User: A leucine in a loop of the bacterial protein BlpT touches both chains of this antibody Fv.

The target, from a BlpT fusion: MTDTDPIKRAHTLITDLNKAYQACKQASADDVRFQEQLNSILGFLAKAETVDNRFLIELEKFYQISSLLMGLSALDPDAPTRAAWRAYDRFHFDQVKTKLILNENQRAN

The starting Fv: VH: EVQLVQSGAEVKKPGSSVKVSCKASGGALRSYLTSWVRQAPGQGLEWMGGIFLLLDETNYAQKFQGRVTITADESTSTAYMELSSLRSEDTAVYYCARLGPSESWKFIVSWGQGTLVTVSS VL: NFMLTQPHSVSESPGKTVTISCTRSSGNIGRYSVYWYQQRPGSAPTTVIYRNDERPSGVPDRFSGSIDSSSNSASLTISGLKTEDEADYYCQSSESLLSDQVFGGGTKLTVL

Predicted starting complex, target first:
């Protein structure tokens, strides 16, 4: 009776991302910002119990900030870090972005 | 696709202030870095500052520190740049620009149409 | 703080290729994204290259960007020049997402 839990999967993917990032992390201001985002979302996921609107919004905030830092900043992620980010990006679209879109459509109707 | 629409041209006296607006259509201002850039007649582009609401961060070019204030209103998707203690040298076209993701690993830079500010004695 | 240096002007005939350089005074140019903007007279700038070598939708593939770490410079290359390419071109870079953004001085491209 093991439940495939989006909370557990998000936690695993972001932990893997954080672990890969440690091997290429540098000391720029953007590296500090990205580490803060990783620490904040991992702390949130450690306490999360349900897949509710708060869960979706917190992951969306993490995604929006981190997407900008990964692409427009001095992070210069290595290949393992980019691969871990793309794995999270796929999960985020499938389990977070899609659910946010469906909820907005239902509220508008 | 996102469009940035700026407020209209202004004529100002030296010593006064100007506040230029930049409204984003079709996208959330909060998720993007919004920059202000000016161009004096016959001159190049000059960065003035920027704002990123998701990080609650605002930064100004050292040249404009103390005279420029950049703010945003999320409810209207509008950013503002206010330049005080105007001089004739501040006569320029003022642009807003937005930087941010469009798709996974891709990015957009969009520019407003520009706002001419004329400072005449 | 750093500067980006561009040639003041370049010219070339229709159908030919031009390269506009953008040299960074300090710090490794390959460390931070370089953007290229086209500005036609009387118009707002438009982006022709972002992140060193990527083109936005609608920008022809005859526009290309590159980085040369040995000379600490970026280049915009325009092949198959057209008269409509006559414009001012600016490079831009920074040291951080929210640090000072630096523009090059601009290059006037004349197509004769």
């Amino acid at each position: 009776m093991t439940d495939t839990d989006p909370i557990k999967r998000a936690h695993t993917l972001i932990t893997d991302l954080n672990k890969a990032y440690q091997a290429c992390k540098q000391a720029s201001a953007d590296d500090v910002r990205f580490q803060e985002q990783l620490n904040s979302i991992l702390g949130f996921l450690a306490k999360a119990e349900t897949v509710d609107n708060r869960f979706l919004i917190e992951l969306e905030k993490f995604y929006q900030i981190s997407s900008l830092l990964m692409g427009l900043s001095a992070l210069d992620p290595d290949a393992p870090t980019r691969a871990a980010w793309r794995a999270y990006d796929r999960f985020h679209f499938d389990q977070v972005k899609t659910k946010l879109i469906l909820n907005e459509n239902q509220r508008a109707n | 696709e996102v469009q940035l629409v700026q407020s209209g041209a202004e004529v100002k006296k030296p010593g006064s202030s100007v506040k230029v607006s930049c409204k984003a259509s079709g996208g959330a201002l909060r998720s993007y870095l919004t920059s202000w850039v000016r161009q004096a007649p016959g001159q190049g582009l000059e960065w003035m500052g920027g704002i990123f609401l998701l990080l609650d961060e605002t930064n100004y070019a050292q040249k404009f520190q103390g005279r420029v204030t950049i703010t945003a209103d999320e409810s209207t998707s509008t950013a503002y740049m206010e330049l005080s203690s105007l001089r004739s040298e501040d006569t320029a076209v003022y642009y807003c620009a937005r930087l941010g993701p469009s798709e996974s690993w891709k990015f957009i830079v969009s520019w407003g149409q520009g706002t001419l500010v004329t400072v005449s004695s | 703080n750093f500067m980006l240096t561009q040639p003041h002007s370049v010219s070339e005939s229709p159908g030919k290729t031009v390269t506009i350089s953008c040299t960074r005074s300090s710090g490794n140019i390959g460390r931070y994204s370089v953007y290229w903007y086209q500005q036609r007279p009387g118009s707002a700038p438009t982006t022709v290259i972002y992140r060193n070598d990527e083109r936005p939708s609608g920008v022809p593939d005859r526009f290309s960007g590159s980085i040369d770490s040995s000379s600490n410079s970026a280049s915009l290359t325009i092949s198959g020049l057209k008269t409509e390419d006559e414009a001012d071109y600016y490079c831009q870079s920074s040291e951080s997402l929210l640090s000072d953004q630096v523009f090059g001085g601009g290059t006037k491209l004349t197509v004769l």

How do they meet?

Reply: That leucine is Leu72. Nearby, VH covers the target's helical Gln64, Ile65 and Leu68, while VL reaches its Asp30 and Arg33. Antibody residues carry VH or VL, unlabelled ones are the target's, and numbering is sequential along each chain. All structures and binding changes here are computed, not measured.

User: The start is our first template. Does VL S96K tighten or loosen the complex?

Reply: It loosens the modelled complex. VL Ser96 hydrogen-bonds to Asp30 and Arg33. A long, positive lysine may sit poorly beside Arg33, but the variant cannot be placed reliably, so that is an inference.

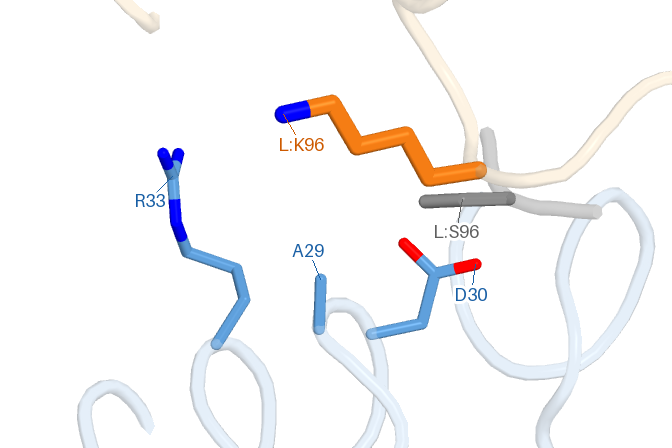
VL S96K, with the old side chain gray, the new one orange, and target Ala29, Asp30 and Arg33 blue. Here and below, any dashes link polar atoms that lie close in one sampled model; the text goes by what most predictions agree on, which may be fewer bonds.

User: In which direction do VH L55R and VL L97T push binding?

Reply: Sharply downward, in the prediction. VH Leu55 rests against Ile65, and VL Leu97 against Leu68 and Leu72. No dependable structure emerges. Polar side chains probably suit these greasy surfaces poorly, though either replacement could be responsible.

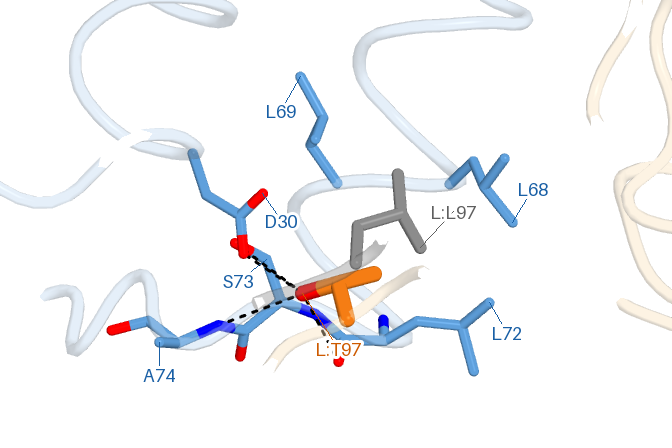
VL L97T with target Asp30, Leu68 and Leu72.

User: Do VH L54V and VH W105F make a better binder?

Reply: No, predicted binding is about the same. VH Val54 keeps Gln64 and Ile65 and adds Lys61. VH Trp105 lies against Met70, Arg82 and Trp85, whereas phenylalanine meets Asp89 and Arg90. VL Ser96 loses its hydrogen bonds, so gains may offset losses. The template stays.

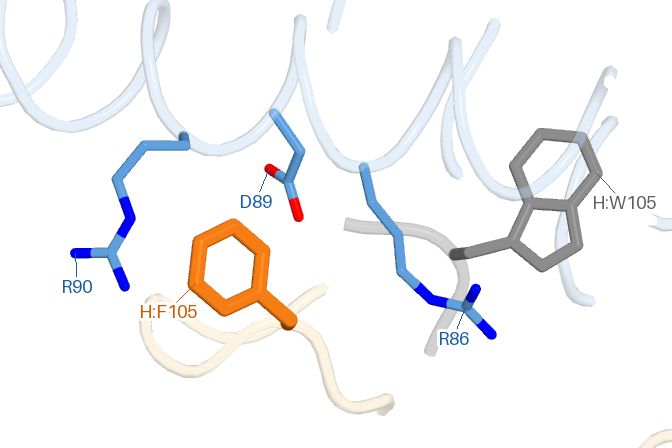
VH W105F with target Arg86, Asp89 and Arg90, the old binder laid onto the new pose.

User: Could VH L99V with VH F107L weaken the interaction?

Reply: Unlikely; it is expected to stay similar. Both smaller side chains still reach Leu72, which may explain the tolerance, although VH Leu107 lacks the ring's contacts with Ser67 and Leu68. Neither is kept this round.

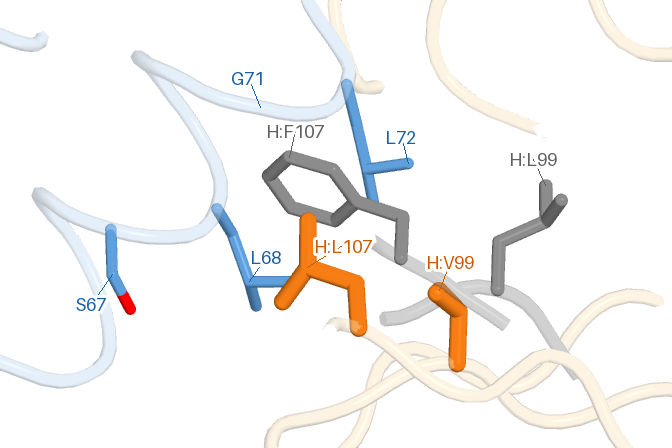
VH F107L and VH L99V with target Ser67, Leu68, Gly71 and Leu72.

User: Does VH F52I tighten or loosen the complex?

Reply: Neither; modelled binding is essentially unchanged, and the template stays. Isoleucine touches Leu68 as phenylalanine does, suggesting that this contact needs no aromatic ring.

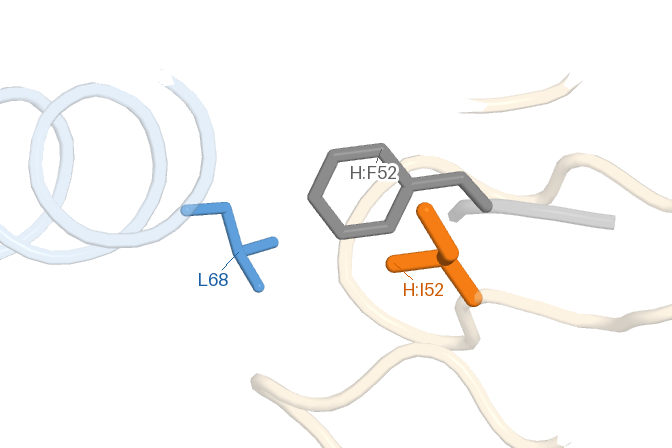
VH F52I with target Leu68.

User: Which way does VH S104H push binding?

Reply: Strongly upward, by prediction, and it joins the template. In CDR-H3, histidine preserves serine's hydrogen bond to Asp89 and also lies against Phe93. VH Glu103 now reaches Phe93 too, and VH Pro101 reaches Leu68. A polar ring probably suits a spot where an acid adjoins an aromatic residue.

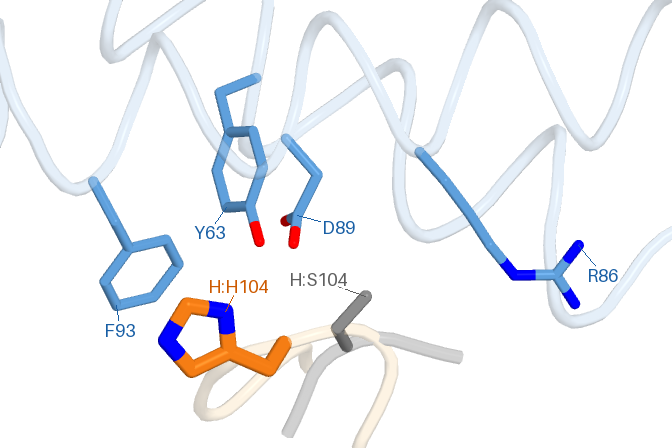
VH S104H with target Tyr63, Arg86, Asp89 and Phe93.

User: Do VH E57Y and VL S96V improve this binder?

Reply: No, it is predicted to be far worse. They remove the VH Glu57 salt bridge to Arg33 and the VL Ser96 hydroxyl that bonds with Asp30 and Arg33. The new arrangement is uncertain, but leaving those charges without partners is a plausible cost.

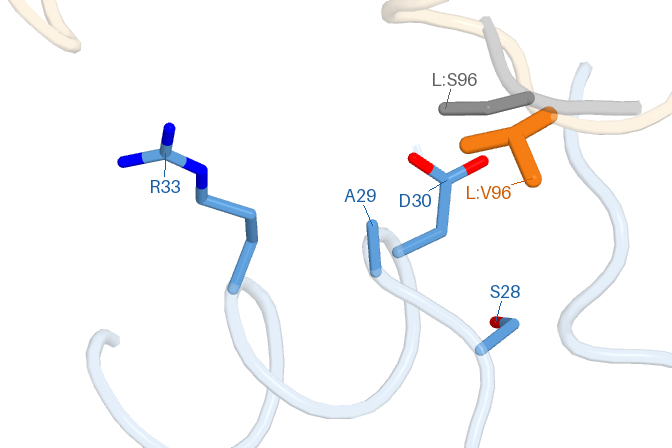
VL S96V with target Ser28, Ala29, Asp30 and Arg33.

User: Could VH P101V with VL S99T weaken the interaction?

Reply: Unlikely; the pair is expected to strengthen it, and both enter the template. VH Pro101 touches Ser67 and Leu68, while valine spans Tyr63, Gln64 and Ser67. VH Trp105 also gains a hydrogen bond to the Ser67 backbone. VL position 99 makes no lasting contact either way, so valine seems the likelier cause, though it is not isolated.

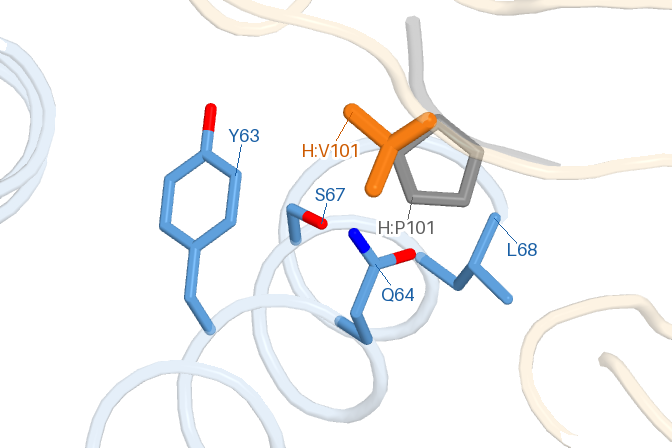
VH P101V with target Tyr63, Gln64, Ser67 and Leu68.

User: Do VH L55D and VL R51V tighten or loosen the complex?

Reply: They greatly loosen the modelled complex. VH Leu55 covers Ile65, but aspartate only grazes Arg33. VL Arg51 touches Gly71 and Leu72, while valine retains just Leu72. Lost nonpolar cover on either side could explain the drop.

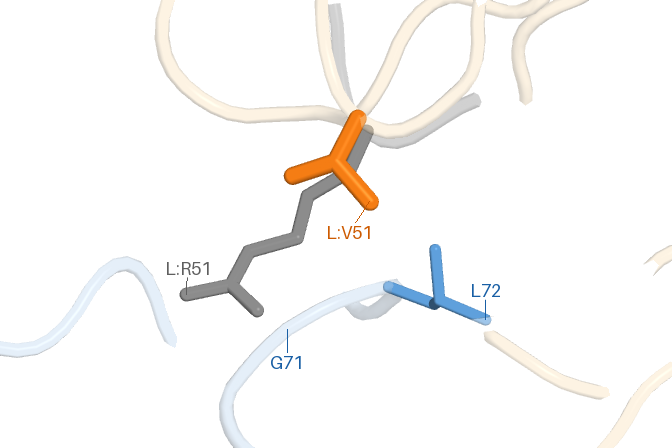
VL R51V with target Gly71 and Leu72.

User: Where do VH W105Y and VH F107L send binding?

Reply: Far downward, as computed. VH Trp105 hydrogen-bonds with Tyr63 and Ser67 and nestles against Met70, Gly71 and Trp85; tyrosine keeps only Trp85. VH Leu107 holds only Leu72, and the Phe93 contacts vanish. Each position tolerates shrinking in an earlier round, so the trouble may be tyrosine itself, shrinking both together, or the altered template.

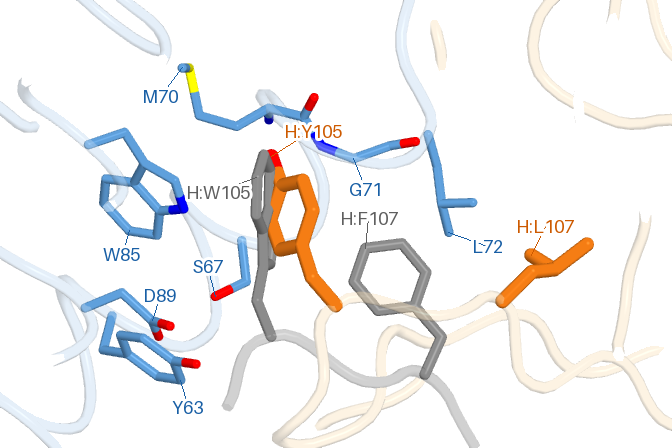
VH W105Y and VH F107L with target Ser67, Met70, Leu72 and Trp85.

User: Do VL R51Y and VL L98Y make a better binder?

Reply: No, a much worse one in the prediction. VL Tyr51 retains Gly71 and Leu72, and VL Tyr98 retains Arg33 while adding Leu69. Other contacts come and go, without clearly explaining the loss.

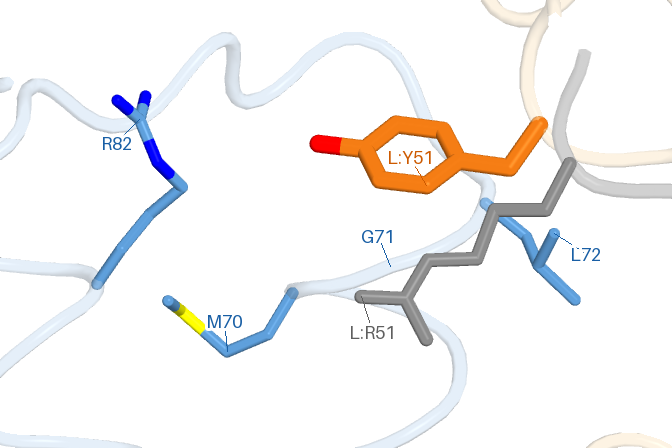
VL R51Y with target Met70, Gly71, Leu72 and Arg82.

User: Could VH L99V with VL R51M weaken the interaction?

Reply: Unlikely; predicted binding strengthens, and both join the template. VH Val99 still touches Leu72, and VL Met51 keeps Gly71 and Leu72. VL Leu97 gains Leu72 and Ser73, and the VH Ser102 backbone bonds to Lys97. Flexible, uncharged methionine may fit this loop better than arginine, short valine or bulky tyrosine, but no round changes that position alone.

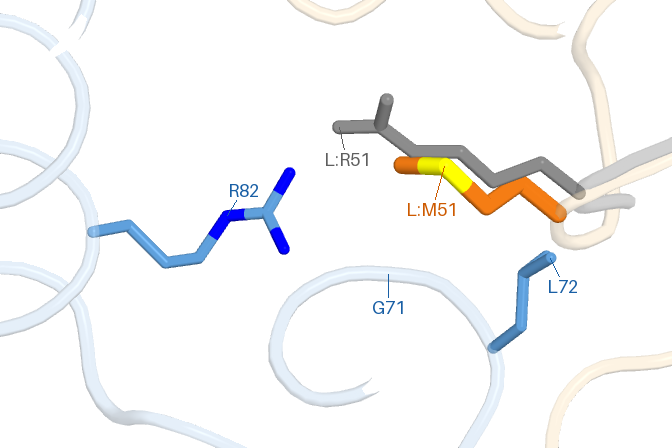
VL R51M with target Gly71, Leu72 and Arg82.

User: Is the complex tighter or looser with VH L33W and VH E103D?

Reply: Looser, in the model. VH Leu33 brushes Leu68, whereas tryptophan finds no stable partner. VH Asp103 keeps Phe93 and adds a salt bridge to Lys97, but the VH Ser102 bond to that lysine disappears. That exchange, or tryptophan's bulk, may be the cost.

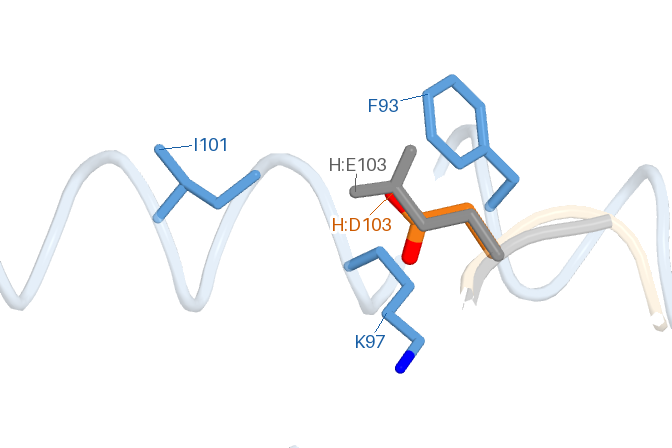
VH E103D with target Phe93, Lys97 and Ile101.

User: In which direction does VL L97H push binding?

Reply: Downward, by prediction. VL Leu97 sits among Leu68, Leu69, Leu72 and Ser73, its backbone bonded to Asp30. Histidine retains only Leu72, suggesting that this leucine cluster prefers an aliphatic partner to a polar ring.

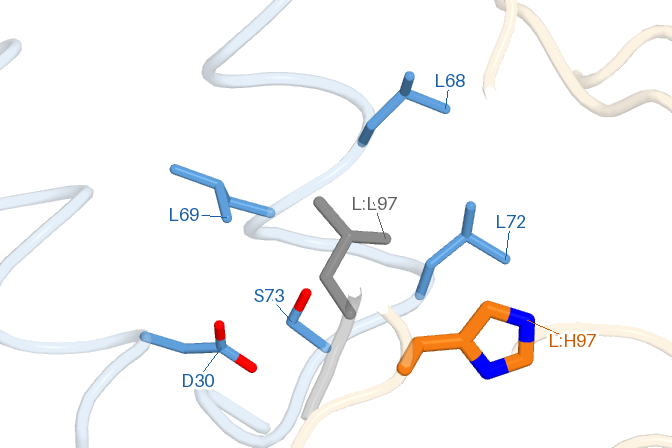
VL L97H with target Asp30, Leu68, Leu69, Leu72 and Ser73.

User: Do VH V101W and VL R31N give a better binder?

Reply: No, computed binding is far weaker. VH Trp101 touches Gln64 and hydrogen-bonds to Ser67 but loses Tyr63. VL Arg31 bonds to Gln26 and the Ala74 backbone, while the shorter asparagine merely skims that loop. Crowding, lost reach or both may be responsible.

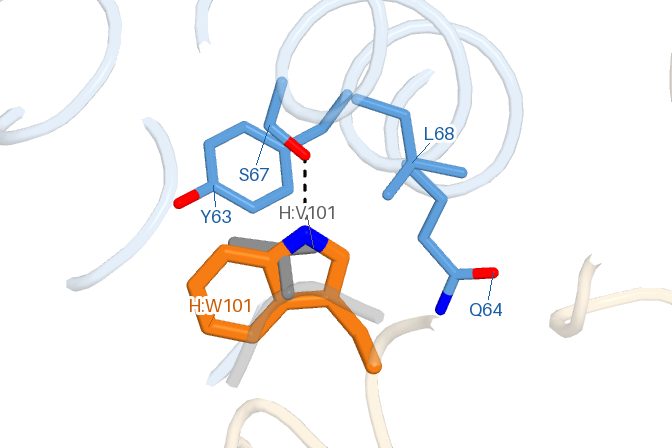
VH V101W with target Tyr63, Gln64, Ser67 and Leu68.

User: Which variant ranks highest overall?

Reply: The template carrying VH L99V, VH P101V, VH S104H, VL R51M and VL S99T. It is predicted to bind far better than the start, with a confidently modelled interface.

Its sequence: VH: EVQLVQSGAEVKKPGSSVKVSCKASGGALRSYLTSWVRQAPGQGLEWMGGIFLLLDETNYAQKFQGRVTITADESTSTAYMELSSLRSEDTAVYYCARVGVSEHWKFIVSWGQGTLVTVSS VL: NFMLTQPHSVSESPGKTVTISCTRSSGNIGRYSVYWYQQRPGSAPTTVIYMNDERPSGVPDRFSGSIDSSSNSASLTISGLKTEDEADYYCQSSESLLTDQVFGGGTKLTVL

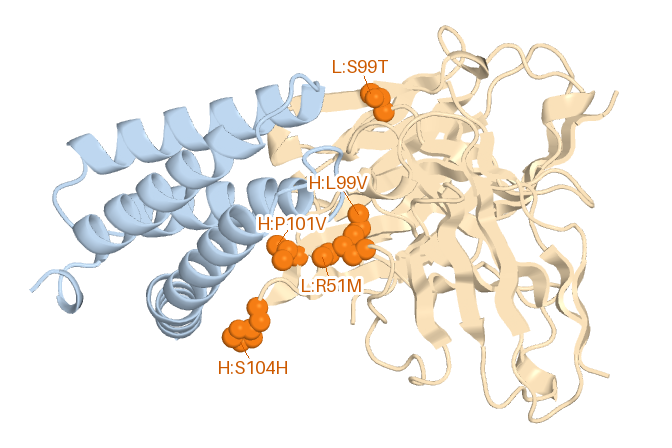
The whole final complex, target pale blue and binder pale orange, with side chains that differ from the start as orange spheres.

User: What does this target want from a binder?

Reply: The predictions favor nonpolar cover over Ile65, Leu68 and Leu72, supplied by VH Phe52, VH Leu54, VH Leu55, VH Val99, VH Phe107, VL Met51 and VL Leu97. In CDR-H3, they favor compact VH Val101 against the helix, broad VH Trp105 between Ser67 and Trp85, and, most clearly, the ring of VH His104 beside Phe93. Polar partners complete the site: VH Glu57 for Arg33, and long VL Arg31 for Gln26 and the Ala74 backbone.

They disfavor lysine at VL 96 and histidine at VL 97. Paired replacements also caution, less certainly, against charge at VH 55, shrinking VH 105 and VH 107 together, and bulky aromatics at VH 33, VH 101, VL 51 or VL 98.